User: The target is a phage terminase small subunit from Mycobacteriaceae, possibly just one domain: MKKSPMPPKLGESGRALWRQVAEEFAIDEHERLVLVRACRTLDLIDQLQAVVDREGLIAESSQGSRAHPALTEMRQQQLVLVRLLKTLRLEFGEQQQAKPTTLRSVGA
The starting binder is an antibody Fv: VH: QVQLQESGPGLVKPSETLSLTCSVSGASDSYNGVIWIRQPAGKGLEWIGRFSYSGRTKYNPSLRSRVTMSVDTSKNQFSLKLTSVTAADTAVYYCARLLSRLPITYLIDYWGQGTLVTVSS VL: DIQMTQSPATLSASVGDRVSITCRASQSISDYLAWYQQKPGKAPKLLIYKASTLQSGVPSRFSGSGSGSEFTLTISSLQPDDFAIYYCQQSKSSLLTFGQGTKVEIK

Backbone model:
């Protein structure tokens, strides 16, 4: 029986999510494709957070101040991530231990 | 159809090591998830240890200091060792297939017939 | 650990009766619950997973219901083959836990 290989080019968060799921559970090919997308989405969220950390929450332009566009995209990607995890019916008990107010369940 | 069969000595002396082997055959075998479970006479079920899908072991904390498990994947044979046994370890020992699979999660779908191990001098 | 408590411990019933067994989890386990049947001298056999899905080959007189922390196994018309011990098991946590069992015996 063959373990699913980790996809290339995952960042630290994507690799952690992959290991948490693929080491513990058997996944078939369509579930694998969804998991790959979830891992990449998580890494994208990290990249967007890094932009905000570097550039601040407010973007300045000749037309005034507004929320940094990365914040808006981050929110959209978080919604995508939740949907992908619901598709897999993953529940994050360990993630709950790390953050007291984070989403606790996906489907059921 | 998956079949699991336990084998090993039925009698073990106190303070010695209980050793059992589980042979798995009849594979639809997308994975090597095996769990060991024991049942003392007239009592409930207690898991002993299991393999993750990737082959990592996890043991019941109450037994962890005395349990080792190993696998020979080329033969689909799974071994259990429990050291320093006492009469409290007398039980029927089952090996079983543990599904750890989305969305089913942790499910035991096939059980071996069980083997009685008696700890007695 | 997630503790599983079954009730009743023993249930006396006649052929044809409708019987129900309750299993309660110490915390929410969503629908990650399995039921097993064990006849004397035999290994347990899986009946129901995901709280309500029948395993292949299990007679339709068996049904499961519930979610969260309270679950019920129902046998709609008890048959002679159904006198056995029934166990629930939470299937959510990798630290598997079982109920203590419910013996269904002939009245």
């Amino acid at each position: 029986m063959k373990k699913s290989p980790m996809p290339p080019k995952l960042g630290e968060s994507g690799r952690a999510l992959w290991r948490q799921v693929a080491e513990e559970f058997a996944i078939d090919e369509h579930e694998r494709l969804v998991l790959v997308r979830a891992c990449r989405t998580l890494d994208l969220i990290d990249q967007l957070q890094a932009v905000v950390d570097r550039e601040g929450l407010i973007a300045e332009s000749s037309q005034g101040s507004r929320a940094h566009p990365a914040l808006t995209e981050m929110r959209q990607q978080q919604l995508v991530l939740v949907r992908l995890l619901k598709t897999l019916r993953l529940e994050f008990g360990e993630q709950q231990q790390a953050k007291p107010t984070t989403l606790r369940s996906v489907g059921a | 159809q998956v079949q699991l069969q336990e084998s090993g000595p039925g009698l073990v002396k106190p303070s010695e090591t209980l050793s059992l082997t589980c042979s798995v055959s009849g594979a639809s075998d997308s994975y090597n998830g095996v769990i060991w479970i024991r049942q003392p006479a007239g009592k409930g079920l207690e898991w002993i240890g299991r393999f993750s899908y990737s082959g990592r072991t996890k043991y019941n904390p109450s037994l962890r200091s005395r349990v080792t498990m190993s696998v020979d994947t080329s033969k689909n044979q799974f071994s259990l060792k429990l050291t320093s046994v006492t009469a409290a370890d007398t039980a029927v020992y089952y090996c079983a297939r543990l599904l750890s699979r989305l969305p089913i999660t942790y499910l035991i779908d096939y059980w071996g017939q069980g083997t009685l191990v008696t700890v007695s001098s | 650990d997630i503790q599983m408590t079954q009730s009743p411990a023993t249930l006396s019933a006649s052929v044809g009766d409708r019987v129900s067994i309750t299993c309660r989890a110490s915390q929410s386990i969503s629908d990650y619950l399995a039921w097993y049947q064990q006849k004397p001298g035999k290994a347990p056999k899986l009946l129901i997973y995901k709280a309500s899905t029948l395993q292949s080959g299990v007679p339709s007189r068996f049904s499961g219901s519930g979610s969260g922390s309270e679950f019920t196994l129902t046998i709609s018309s008890l048959q002679p083959d159904d006198f056995a011990i029934y166990y629930c098991q939470q299937s959510k946590s990798s630290l598997l836990t079982f109920g203590q069992g419910t013996k269904v015996e002939i009245k």
Where does it sit?

Expert: Its heavy chain covers target residues E23 to A26 and the N-terminus, while both chains approach the region around R89. Numbering is sequential along each chain; binder residues are marked heavy or light, and the rest are the target's. Structures and outcomes alike are computed, with no experimental confirmation. Each trial is compared with the parent, the best design so far.

User: If we swap in heavy Y106S, does the binder hold on any differently?

Expert: Yes, it is predicted to lose hold. This CDR-H3 tyrosine hydrogen-bonds to E24 and packs against E24 and F25. Serine is probably too short to do both, though the variant cannot be placed reliably.

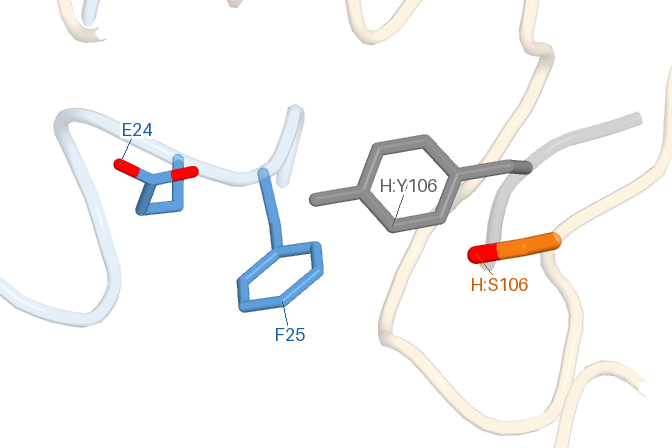
Heavy Y106S near E24 and F25, with the old side chain gray, the new one orange and target residues blue. Only one of the repeated predictions is pictured each time, with dashes for its possible hydrogen bonds; a bond that most other predictions lack is treated as absent in the text.

User: Evaluate heavy R50N+Y53V+L102Q.

Expert: Predicted affinity decreases. In the parent, heavy R50 forms a salt bridge with E24, heavy Y53 lies against M1, F25 and A26, and heavy L102 meets hydrophobic F25, L88 and L90. The variant has no dependable pose, and no single change can be blamed.

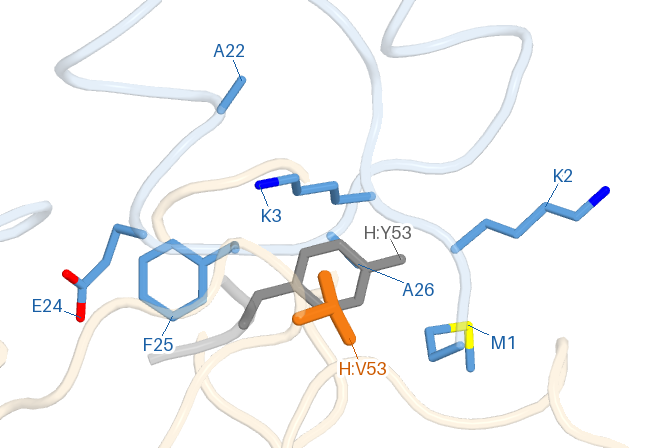
Heavy Y53V with target residues including M1, F25 and A26.

User: Should heavy T105R bind worse than the parent?

Expert: No, it should bind better, and it becomes the parent. Both side chains pack against F25, and the pose shifts. Arginine adds reach and positive charge, but that shared contact alone does not explain the gain.

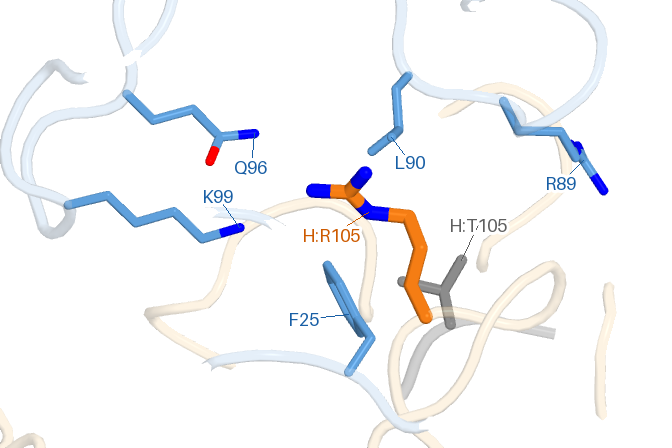
Heavy T105R with F25, R89 and L90.

User: What does heavy Y106L do to binding?

Expert: It weakens predicted binding. Leucine keeps the F25 contact but loses the packing and hydrogen bond with E24, which heavy S52 also stops packing against. Hydrophobic bulk alone seems insufficient here.

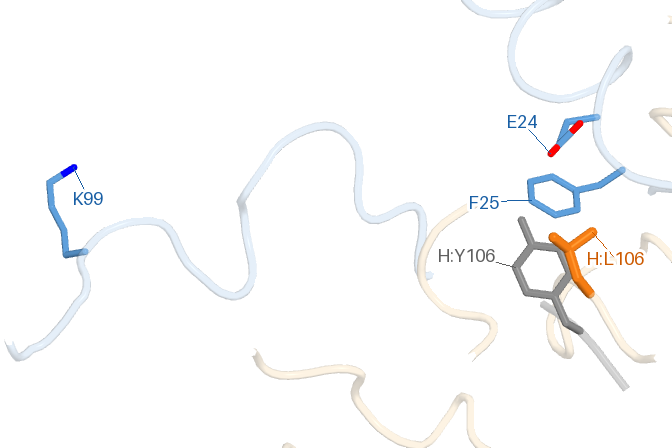
Heavy Y106L beside E24 and F25.

User: Characterise the outcome of heavy R101T.

Expert: Improved binding is predicted, so the change is kept. Arginine rests against A26, whereas the smaller, neutral threonine only grazes F25 and A26. No new contact accounts for the improvement.

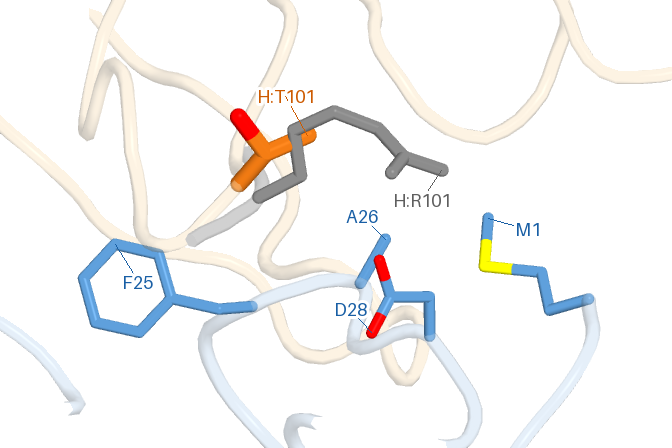
Heavy R101T near F25 and A26.

User: Does swapping in heavy Y31D alter the hold?

Expert: Not really; the prediction is about the same, and the parent stays. The CDR-H1 tyrosine skims M1, while aspartate packs against it and hydrogen-bonds to its backbone. Heavy Y53 loses packing on K2, and light Y32 on R89, perhaps cancelling the gain.

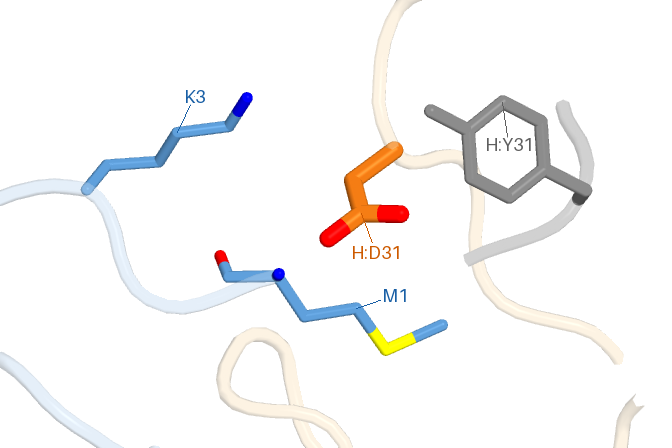
Heavy Y31D near M1 and K3, with the old binder laid onto the new pose.

User: Evaluate heavy Y31D+S52T with light K92Y.

Expert: There is no discernible effect on predicted affinity. Heavy D31 now finds no lasting contact, heavy T52 keeps serine's contacts, and light Y92 brushes E91 as lysine does. Light Y32 again loses its packing on R89.

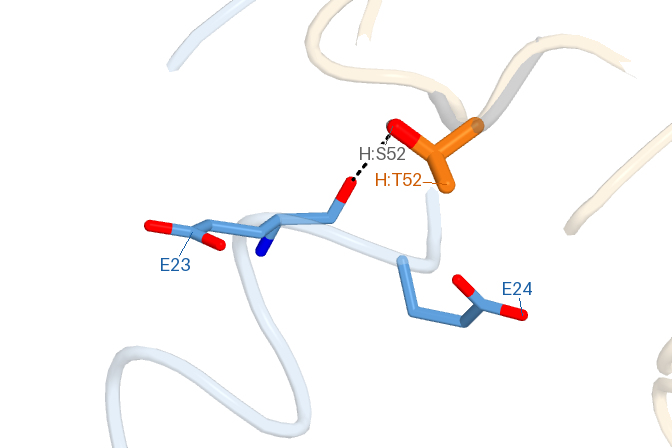
Heavy S52T beside E23 and E24, with the old binder laid onto the new pose.

User: Should heavy R105N bind worse than the parent?

Expert: Yes, it is expected to be far worse. In the current parent, arginine packs against F25, hydrogen-bonds to the R89 backbone and forms a salt bridge with E94. Short, neutral asparagine probably cannot span these, although its pose is too uncertain to tell.

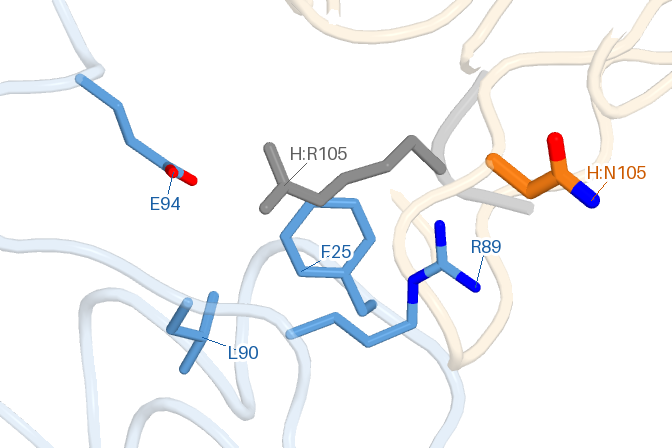
Heavy R105N with F25, R89 and E94, the variant laid onto the earlier design's pose.

User: What does heavy S52T do alone?

Expert: Nothing notable; predicted binding holds steady, and the parent stays. Both residues hydrogen-bond to the E23 backbone and pack against E24, so this CDR-H2 position apparently has room for an extra methyl group.

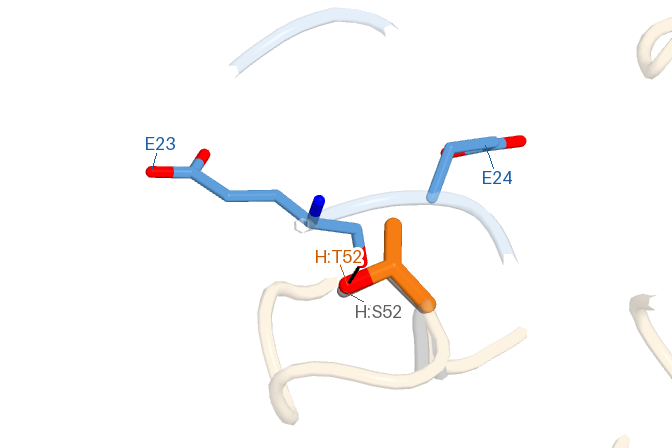
Heavy S52T next to E23 and E24.

User: Characterise heavy G55E+Y106H with light Y32L.

Expert: Predicted binding is greatly impaired. Heavy H106 keeps tyrosine's contacts with E24 and F25, but light L32 loses the hydrogen bond and packing with R89. Heavy E55 makes no stable contact, and neighbouring heavy Y53 and S54 lose backbone bonds to the E23–E24 stretch. Replacing a flexible glycine may distort that loop, but the trial isolates no cause.

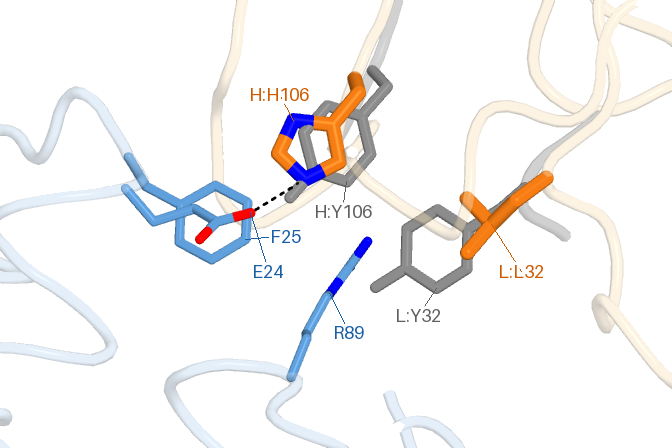
Heavy Y106H and light Y32L with E24, F25 and R89.

User: With heavy Y53A swapped in, does the binder hold on differently?

Expert: Not really; the modelled hold is similar, and the parent stays. Alanine gives up K2, K3 and a backbone bond to E23, but keeps one to E24 and still packs against F25 and A26. The ring's reach toward the N-terminus appears dispensable.

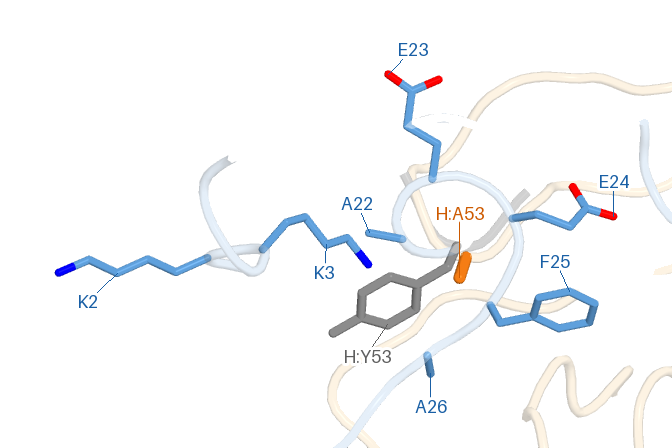
Heavy Y53A with K2, K3 and the stretch from A22 to A26.

User: Evaluate heavy Y31V+P103A with light Y32F.

Expert: Predicted affinity increases, making this the parent. Heavy V31 has no persistent contact, and heavy A103, like proline, only skims E31 and R89. Light F32 packs against R89 without tyrosine's hydrogen bond.

Heavy L102 gains a backbone bond to A26 and heavy R105 bonds to the L88 backbone, while heavy Y53 loses its backbone bond to E23 and heavy S54 its packing on K3. Removing proline might let CDR-H3 settle better, but the credit belongs to the set.

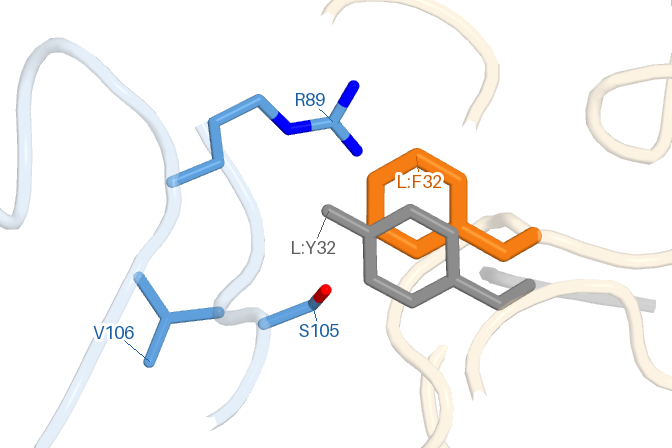
Light Y32F with the target's R89, S105 and V106.

User: Should heavy R105Y bind worse than the parent?

Expert: Yes, far worse by prediction. Tyrosine still packs against F25, but bonds to the backbone of R89 and E91 instead of L88 and R89. The pose shifts, heavy L102 loses its A26 bond, and light D31 and F32 lose their salt bridge and packing with R89. The ring seems a poor substitute for a flexible, charged chain.

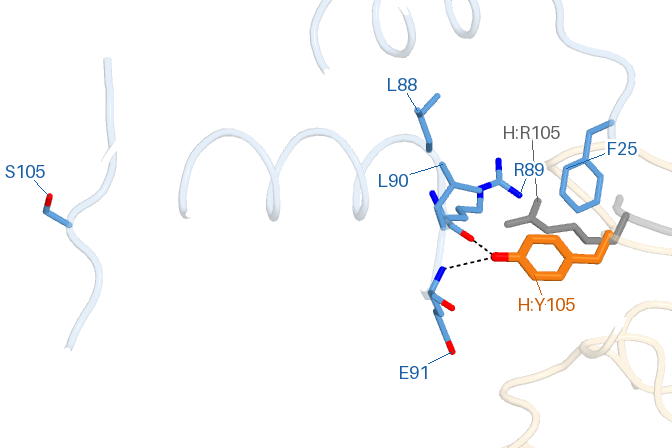
Heavy R105Y with F25 and L88 to E91.

User: What does heavy Y53E+R105F with light F32L do?

Expert: It weakens predicted binding. Heavy E53 trades K2 and K3 for contacts with E23 and E24, and light L32 hardly reaches R89. Heavy F105 packs against F25 and R89, but its ring cannot make arginine's hydrogen bonds. The bond from heavy L102 to A26 also goes, and these effects cannot be separated.

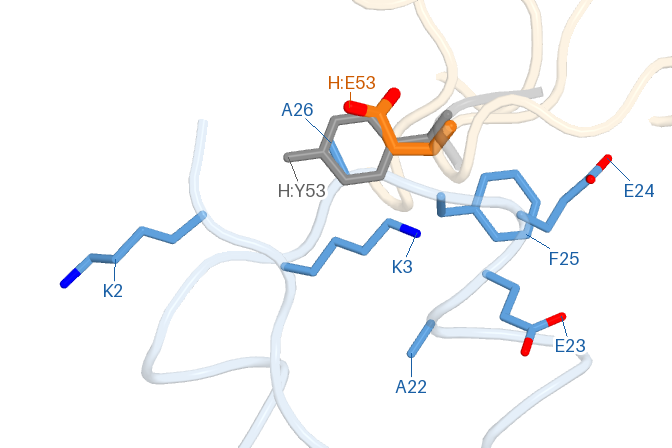
Heavy Y53E with K2, K3 and A22 to A26.

User: Characterise heavy R105F alone.

Expert: Severely impaired binding is predicted. Phenylalanine packs against F25, R89 and L90, but the bonds to the L88 and R89 backbone vanish, the pose shifts, and heavy L102 loses its A26 bond. Extra packing apparently cannot replace them. The contacts leave unclear why the triple change suffers less.

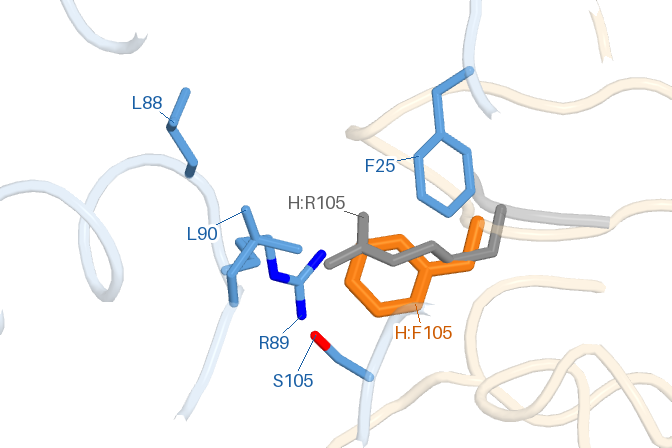
Heavy R105F with F25, L88, R89 and L90.

User: If we swap in heavy R105Q, does the hold change?

Expert: Yes, the predicted hold is much weaker. Glutamine keeps F25 but hydrogen-bonds to the target's S105 instead of L88 and R89. Heavy S52 and A103 gain bonds to E23 and R89 respectively, while heavy L102 loses its A26 bond. Polarity without arginine's length and charge seems inadequate.

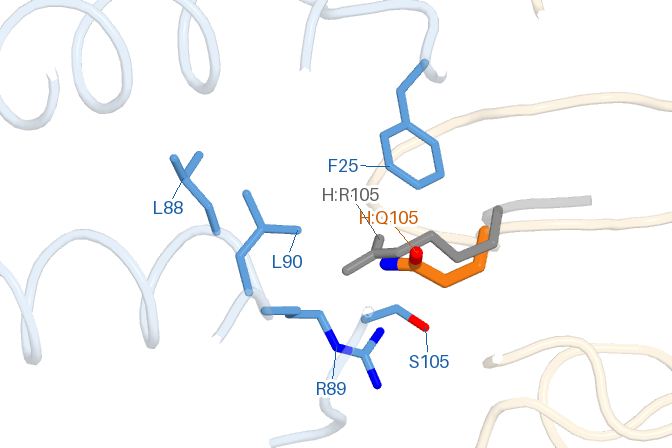
Heavy R105Q with the target's F25, L88, R89 and S105.

User: Which design comes out best?

Expert: The one carrying heavy Y31V+R101T+P103A+T105R and light Y32F. It is predicted to bind far better than the start, with moderate confidence in its interface.

Its sequence is: VH: QVQLQESGPGLVKPSETLSLTCSVSGASDSVNGVIWIRQPAGKGLEWIGRFSYSGRTKYNPSLRSRVTMSVDTSKNQFSLKLTSVTAADTAVYYCARLLSTLAIRYLIDYWGQGTLVTVSS VL: DIQMTQSPATLSASVGDRVSITCRASQSISDFLAWYQQKPGKAPKLLIYKASTLQSGVPSRFSGSGSGSEFTLTISSLQPDDFAIYYCQQSKSSLLTFGQGTKVEIK

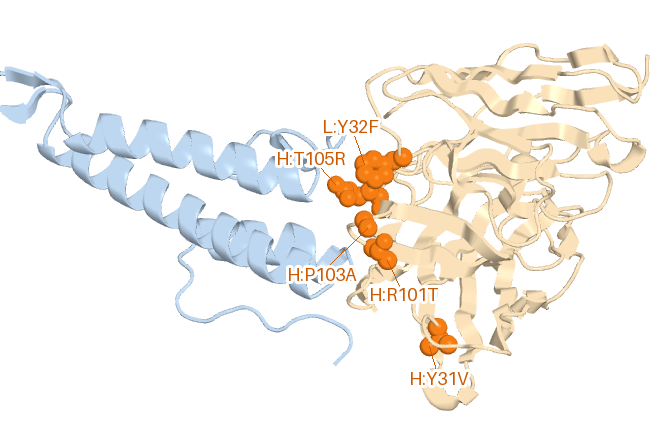
The final complex, with the target pale blue, the binder pale orange and side chains that differ from the start as orange spheres.

User: What does this target want from a binder?

Expert: The predictions most clearly favor arginine at heavy 105, lying against F25 and bonding to the L88 and R89 backbone. At heavy 106 they favor tyrosine, a ring that also hydrogen-bonds to E24, and at heavy 101 threonine over arginine.

Other contacts are not tested singly. Heavy R50 and R56 supply positive charge for E24 and E23, and hydrophobic heavy L102 sits among V21, F25, I27 and L88. Acidic light D31 and aromatic light F32 meet R89. Heavy 31, 52 and 53 tolerate some variation.

The predictions argue against aromatic or neutral polar replacements at heavy 105, and against serine or leucine at heavy 106.